Client: The target is a response regulatory domain-containing protein from Bacteroidota.

Target sequence: MINSPQRNLVGRHILVVEDDESSAFLYGEILKATGMNMHFVSDGEQAVSYIRKNPDTDLVLMDVHLPVKDGFTATKEIKAISNQIKVIAQTAYAISVDRHEAKRAGCDGFVTKPVNPGVLIGKMSSLLE

Starting minibinder: QEIEEFTAEEFAAYLEVLEAILERYKRHKKGGGLKFESGNRVISDDSFRFLMAQYEYYKKELKDRFDVDLDDLRR

Predicted structure:
Amino acid sequence: MINSPQRNLVGRHILVVEDDESSAFLYGEILKATGMNMHFVSDGEQAVSYIRKNPDTDLVLMDVHLPVKDGFTATKEIKAISNQIKVIAQTAYAISVDRHEAKRAGCDGFVTKPVNPGVLIGKMSSLLE
Amino acid sequence: QEIEEFTAEEFAAYLEVLEAILERYKRHKKGGGLKFESGNRVISDDSFRFLMAQYEYYKKELKDRFDVDLDDLRR
Repeated sequence: MINSPQRNLVGRHILVVEDDESSAFLYGEILKATGMNMHFVSDGEQAVSYIRKNPDTDLVLMDVHLPVKDGFTATKEIKAISNQIKVIAQTAYAISVDRHEAKRAGCDGFVTKPVNPGVLIGKMSSLLE
Repeated sequence: QEIEEFTAEEFAAYLEVLEAILERYKRHKKGGGLKFESGNRVISDDSFRFLMAQYEYYKKELKDRFDVDLDDLRR
């Protein structure tokens, strides 16, 4: 973490897809230090709609257990819009089923809750190099 | 369900983020209703109580798992 790989995050665009208010605030605080431009939506349908209007989005932090349209389905649709957009899946569990589903959906990374700020920022920086 | 393995320093980093949210909430309540950035995020009293419970739970986990108080790691 001391190598400051997060410098390549400054000015980048992230979509956070999270239906839980507390988790959204947590991500807002974590991401403040990165210098990224943040946008928040609360379900997979909103996420896909946002990406259609904003295809210059660099990264999506996708809760895979969303109402309306789940995060795996949303990820597949986002990747169909642009395969260049990086998607990090997040889940409450570090279980192998979710990890396999994330890979099949096209996710570029995976994190578990409770989210480790350093691990999340490191993955984002690595994916956007 | 299994919890991802955090080091003591990683727990402390997570707890520091929760503390920042709690301090912002205190300031927000004093200054009236503030909205955070795009995305229409506003913290409710229920979410605040949940984050307080998380903070206390994981502070206890840090002590129980590593025998370290958060204050010992912050300085």

Consultant: All structures and binding effects here are computed predictions, not experimental results.

Client: What does Glu37→Asp + Arg41→Pro do to the binder?

Consultant: Predicted binding is weaker, and the complex cannot be modelled reliably. Both positions lie in a binder loop, where Arg41 rests against target Phe40 and Glu37 only grazes target Lys32 and Met38. Proline may bend the loop unfavorably, though the two effects cannot be separated.

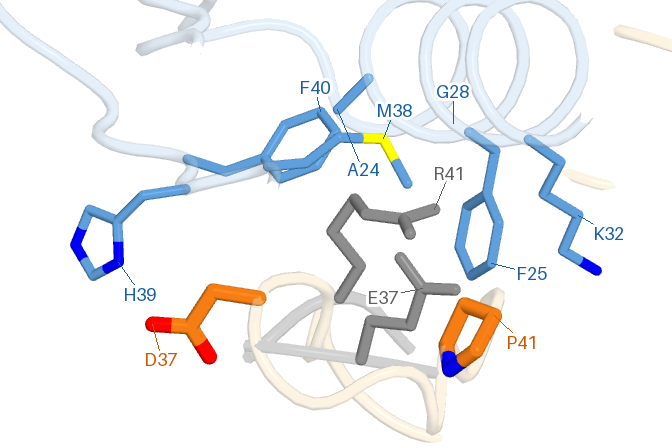
Glu37→Asp + Arg41→Pro overlaid on the earlier pose near target Lys32, Met38 and Phe40, with old side chains gray, new ones orange and target residues blue. The close-ups each come from a single predicted structure, whose polar contacts are dashed; the text follows the consensus of the predictions, so the two can differ.

Client: And Ile43→Ala?

Consultant: It weakens predicted binding, leaving the binder's placement uncertain. Ile43, in the same loop, covers target Phe25 on a helix. Alanine is probably too small to shield that greasy ring.

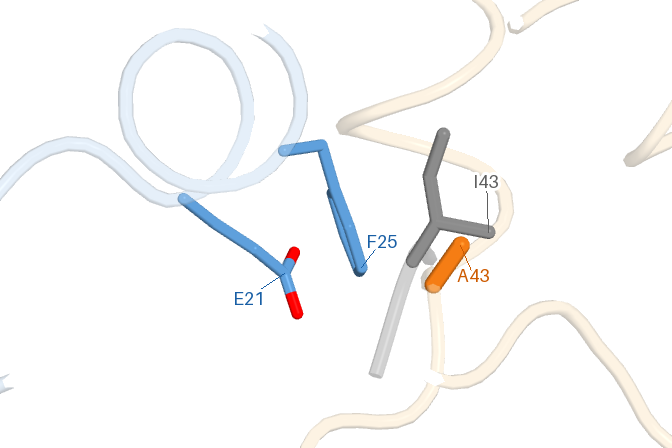
Ile43→Ala beside target Glu21 and Phe25.

Client: How about Tyr14→Phe + Phe36→Trp?

Consultant: This candidate's predicted binding is weaker, with no dependable arrangement of the complex. Tyr14, on the binder's first helix, meets target Leu26, Pro114 and Pro117, while loop residue Phe36 meets target Phe25. Either the missing hydroxyl or the larger ring could be responsible.

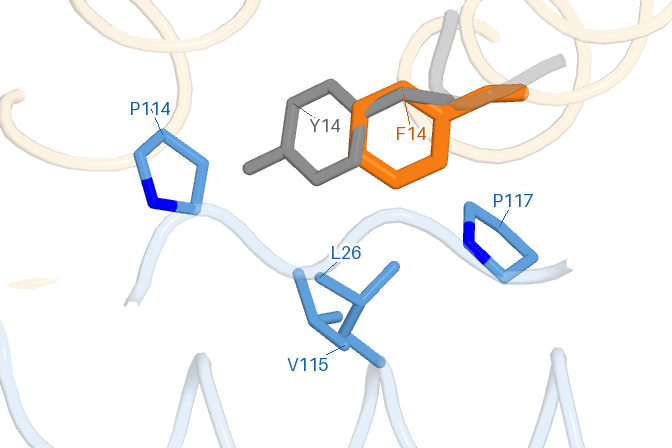
Tyr14→Phe among target Leu26, Pro114, Val115 and Pro117.

Client: What happens with Glu10→Asp?

Consultant: Predicted binding is far stronger, making this the running best. Both acids hydrogen-bond to target Asn116 from the first helix. The shorter one may let the binder's N-terminal segment settle closer, since Gln1 gains hydrogen bonds to target Thr112 and Asn116, and Ile3 reaches target Pro114.

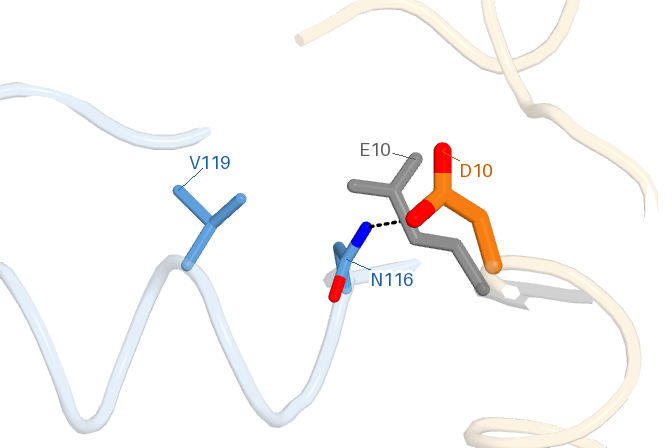
Glu10→Asp next to target Asn116 and Val119.

Client: Suppose we add Ile3→Tyr + Phe6→Trp.

Consultant: The pair strengthens predicted binding and is carried forward. In the N-terminal segment, Tyr3 keeps isoleucine's contact with target Pro114. Trp6 spans target Pro114, Val115 and Asn116, where phenylalanine lay only against Asn116. Broad rings plausibly suit this proline-bearing loop, even though binder Gln1 loses its bond to target Thr112. Neither replacement can take sole credit.

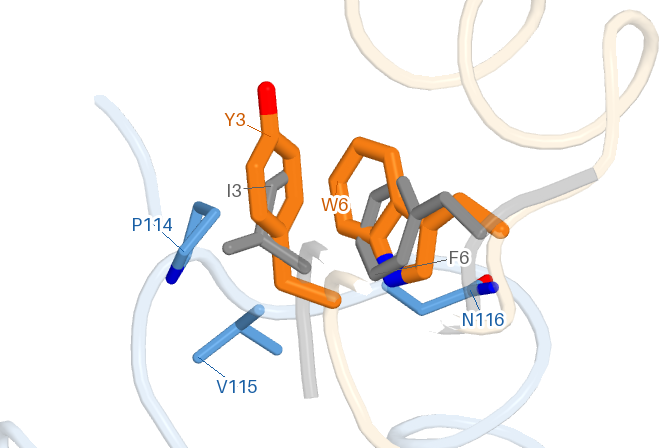
Ile3→Tyr + Phe6→Trp along target Pro114, Val115 and Asn116.

Client: What about Phe36→Leu?

Consultant: Stronger predicted binding makes this the new running best. Phenylalanine touches target Glu21 and Phe25, whereas leucine nestles among target Ala24, Phe25 and Phe40. The smaller, branched side chain seems to fit that nonpolar patch better.

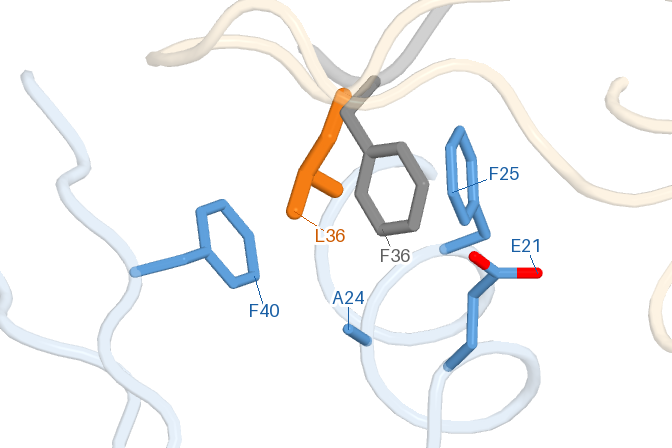
Phe36→Leu with target Glu21, Ala24, Phe25 and Phe40.

Client: How does Trp6→Thr + Ile21→Lys fare?

Consultant: Predicted binding is much weaker, and the docking becomes unreliable. Threonine gives up the ring lying across target Pro114 to Asn116. Lysine puts a charge on the first helix where Ile21 contacts target Leu26 and Glu29. Either could be costly.

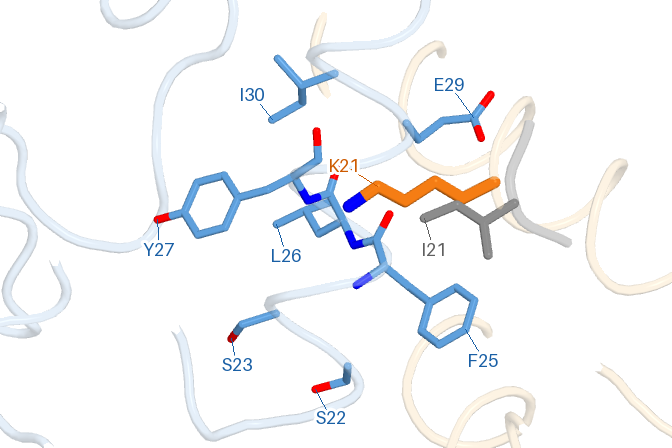
Ile21→Lys overlaid on the earlier pose near target Phe25, Leu26 and Glu29.

Client: And Glu2→Arg + Asp10→Tyr?

Consultant: Together they greatly weaken predicted binding. Glu2 skims target Ala94, Arg99 and Thr112, while Arg2 finds no lasting partner, perhaps repelled by Arg99. Tyr10 has a backbone hydrogen bond with target Asn116 and reaches Val119. However, binder Gln1 loses its bond to Asn116 and Trp6 leaves target Val115, so the bulk may disturb the N-terminal segment.

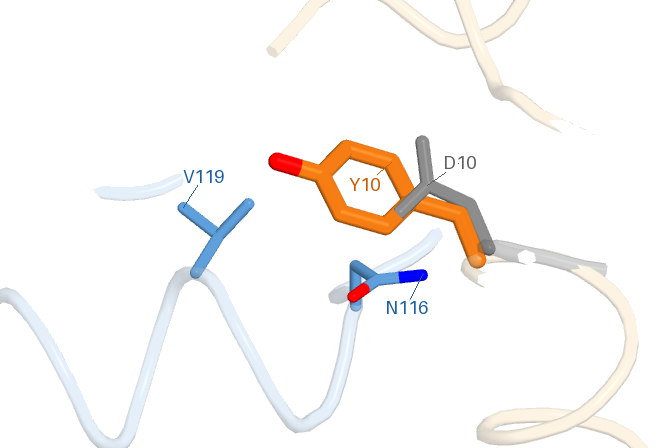
Asp10→Tyr beside target Asn116 and Val119.

Client: What comes of Arg24→Lys?

Consultant: Predicted binding is essentially unchanged, so the running best stays. On the first helix, either residue forms a salt bridge with target Glu29 while sitting near the like-charged target Lys32. Arginine's closer fit against Lys32 appears dispensable.

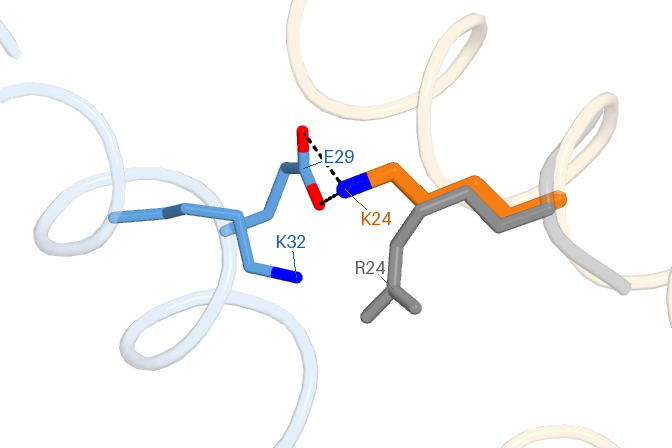
Arg24→Lys near target Glu29 and Lys32.

Client: Next, Val17→Ala + Leu34→Asn?

Consultant: There is little difference in predicted binding, and neither is kept. Val17 on the first helix meets target Leu26, Glu29 and Ile30, which alanine only brushes. In the loop, Asn34 gives up leucine's contact with target Phe25, and Leu36 leaves its patch too. Binder Ile21 and Arg41 pick up Phe25, possibly compensating.

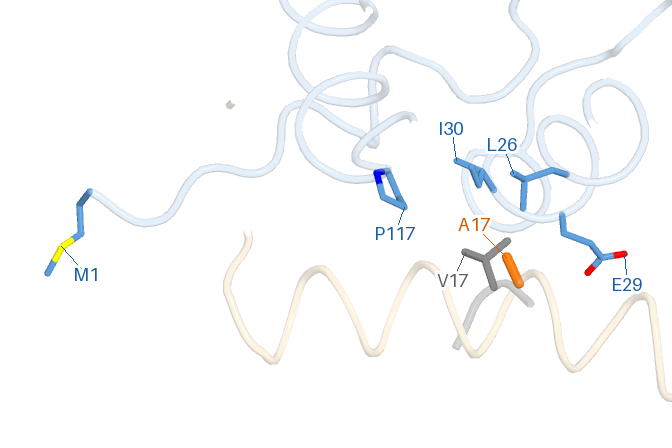
Val17→Ala facing target Leu26, Glu29 and Ile30.

Client: And Leu34→Arg?

Consultant: Predicted binding again holds level, leaving the running best in place. Arg34 does not engage the target consistently, and Leu36 again disengages. Binder Ile21 reaches target Phe25 and Ser47 hydrogen-bonds to target Ser22, suggesting that other contacts can stand in for this part of the loop.

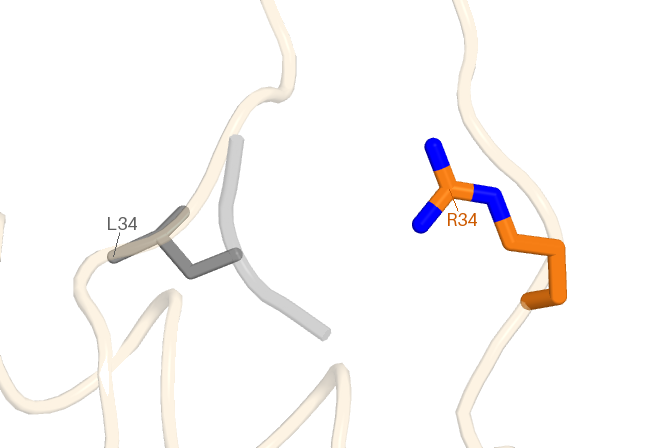
Leu34→Arg, with the old binder overlaid on the new pose and no target residue near enough to draw.

Client: What does Val17→Lys do?

Consultant: It makes predicted binding far weaker. Lysine still touches target Glu29 and Ile30 but loses Leu26, and forms no salt bridge with Glu29. A long, charged side chain probably sits poorly on this largely nonpolar surface.

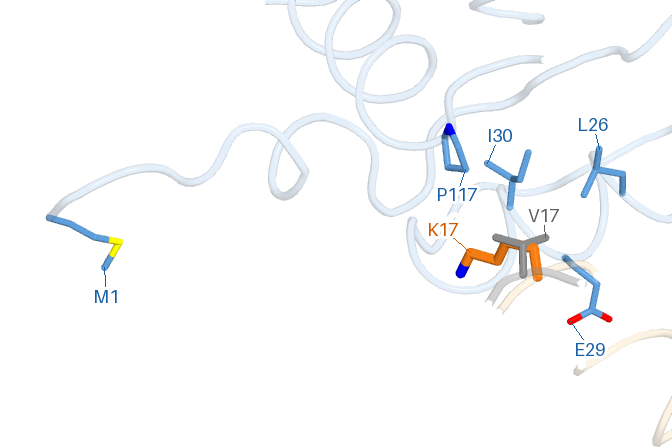
Val17→Lys near target Leu26, Glu29 and Ile30.

Client: And Val17→Phe?

Consultant: Predicted binding is weaker. The ring keeps valine's partners and adds target Pro117, but the binder shifts. Its Ser38 gains contacts with target Phe25 and Gly28, while Gln1, Trp6 and Asp10 lose contacts around target Val115 and Asn116. Since alanine is tolerated in its paired candidate, limited room is a likely explanation.

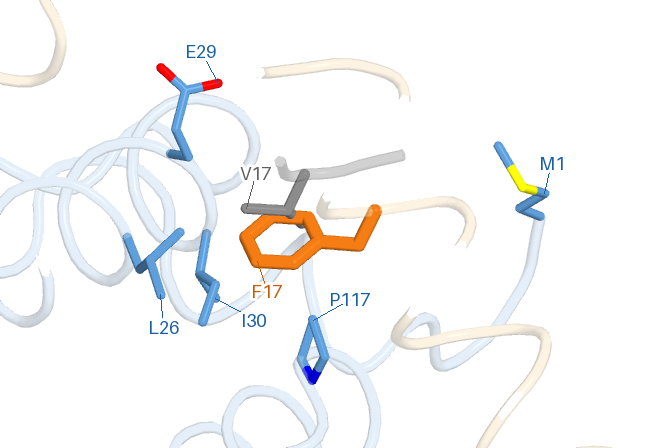
Val17→Phe among target Leu26, Glu29, Ile30 and Pro117.

Client: How about Ala20→Ser + Ile43→Met?

Consultant: Predicted binding comes out stronger, and this becomes the running best. On the first helix, Ser20 keeps alanine's contact with target Glu29 and adds a hydrogen bond to it. Met43 covers target Phe25 as isoleucine does. The new bond is a plausible cause, but methionine's flexible fit may also contribute.

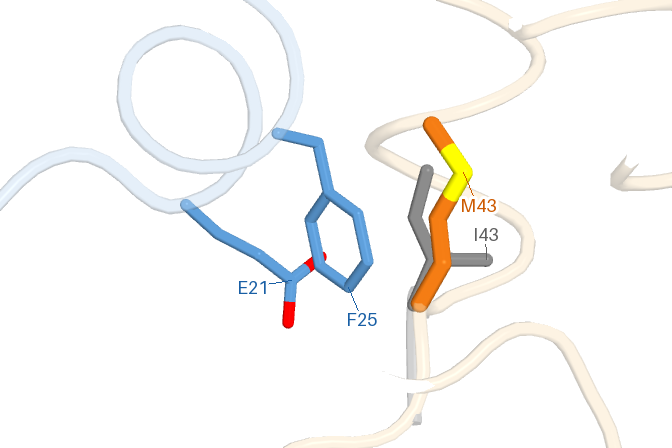
Ile43→Met beside target Glu21 and Phe25.

Client: What about Leu18→Ile + Arg24→Lys?

Consultant: Predicted binding stays about the same, so both are set aside. Either side chain at first-helix position 18 only grazes target Leu26, and Lys24 preserves the salt bridge to target Glu29. Binder Leu51 gains contact with Leu26 as Tyr14 loses it, perhaps an even trade.

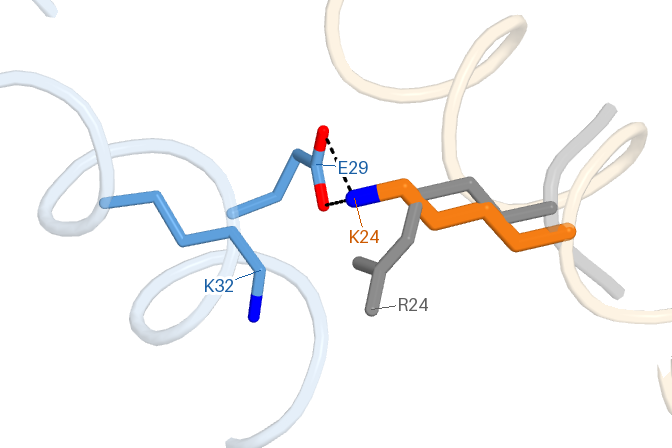
Arg24→Lys with target Glu29 and Lys32.

Client: And Arg24→Lys alone, now that Ser20 and Met43 are present?

Consultant: It leaves predicted binding much as it is. The bridge to target Glu29 persists, and a new one between binder Glu37 and target Lys32 brings no evident gain. Arg24 stays.

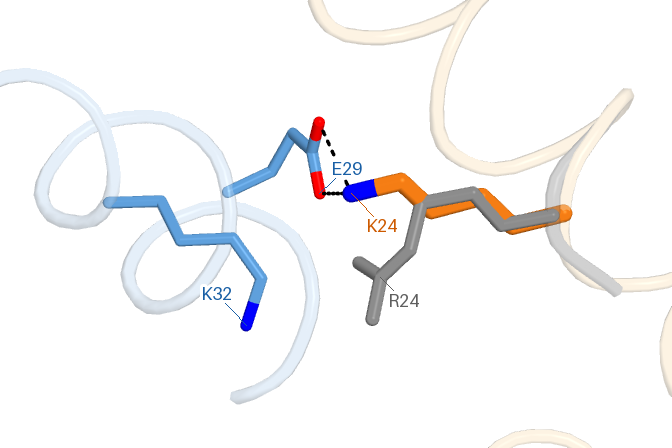
Arg24→Lys facing target Glu29 and Lys32.

Client: Which design is best overall?

Consultant: The one carrying Ile3→Tyr + Phe6→Trp + Glu10→Asp + Ala20→Ser + Phe36→Leu + Ile43→Met. Its modelled interface is confident, and its predicted binding is far stronger than the starting design's.

Final sequence: QEYEEWTAEDFAAYLEVLESILERYKRHKKGGGLKLESGNRVMSDDSFRFLMAQYEYYKKELKDRFDVDLDDLRR

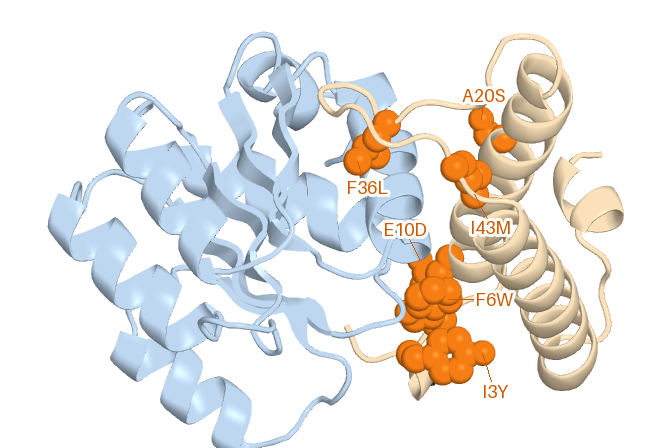
The final complex, with the target pale blue, the binder pale orange and side chains that differ from the start as orange spheres.

Client: So what does this target want from a binder?

Consultant: Along target Pro114 to Pro117, the predictions favor aromatic rings at binder positions 3, 6 and 14, with a short acid at 10 to hydrogen-bond to Asn116.

Against target Leu26, Glu29 and Ile30, they favor a small nonpolar residue at binder position 17 and isoleucine at 21. Glu29 pairs with serine at 20 and either arginine or lysine at 24. Target Phe25 suits leucine at 36 and a sizeable nonpolar residue at 43, while 34 tolerates polar side chains. Binder Ser44 and Ser47 hydrogen-bond to target Glu21, and Phe50, Leu51 and Tyr58 on the second helix add contacts with target Ser22 and Pro114, though none of these is varied.

The predictions argue against lysine or phenylalanine at binder position 17 and alanine at 43. Arg2, Thr6, Tyr10, Phe14, Lys21, Trp36, Asp37 and Pro41 also deserve caution, although each appears only in a pair with weaker predicted binding, so its own share is uncertain.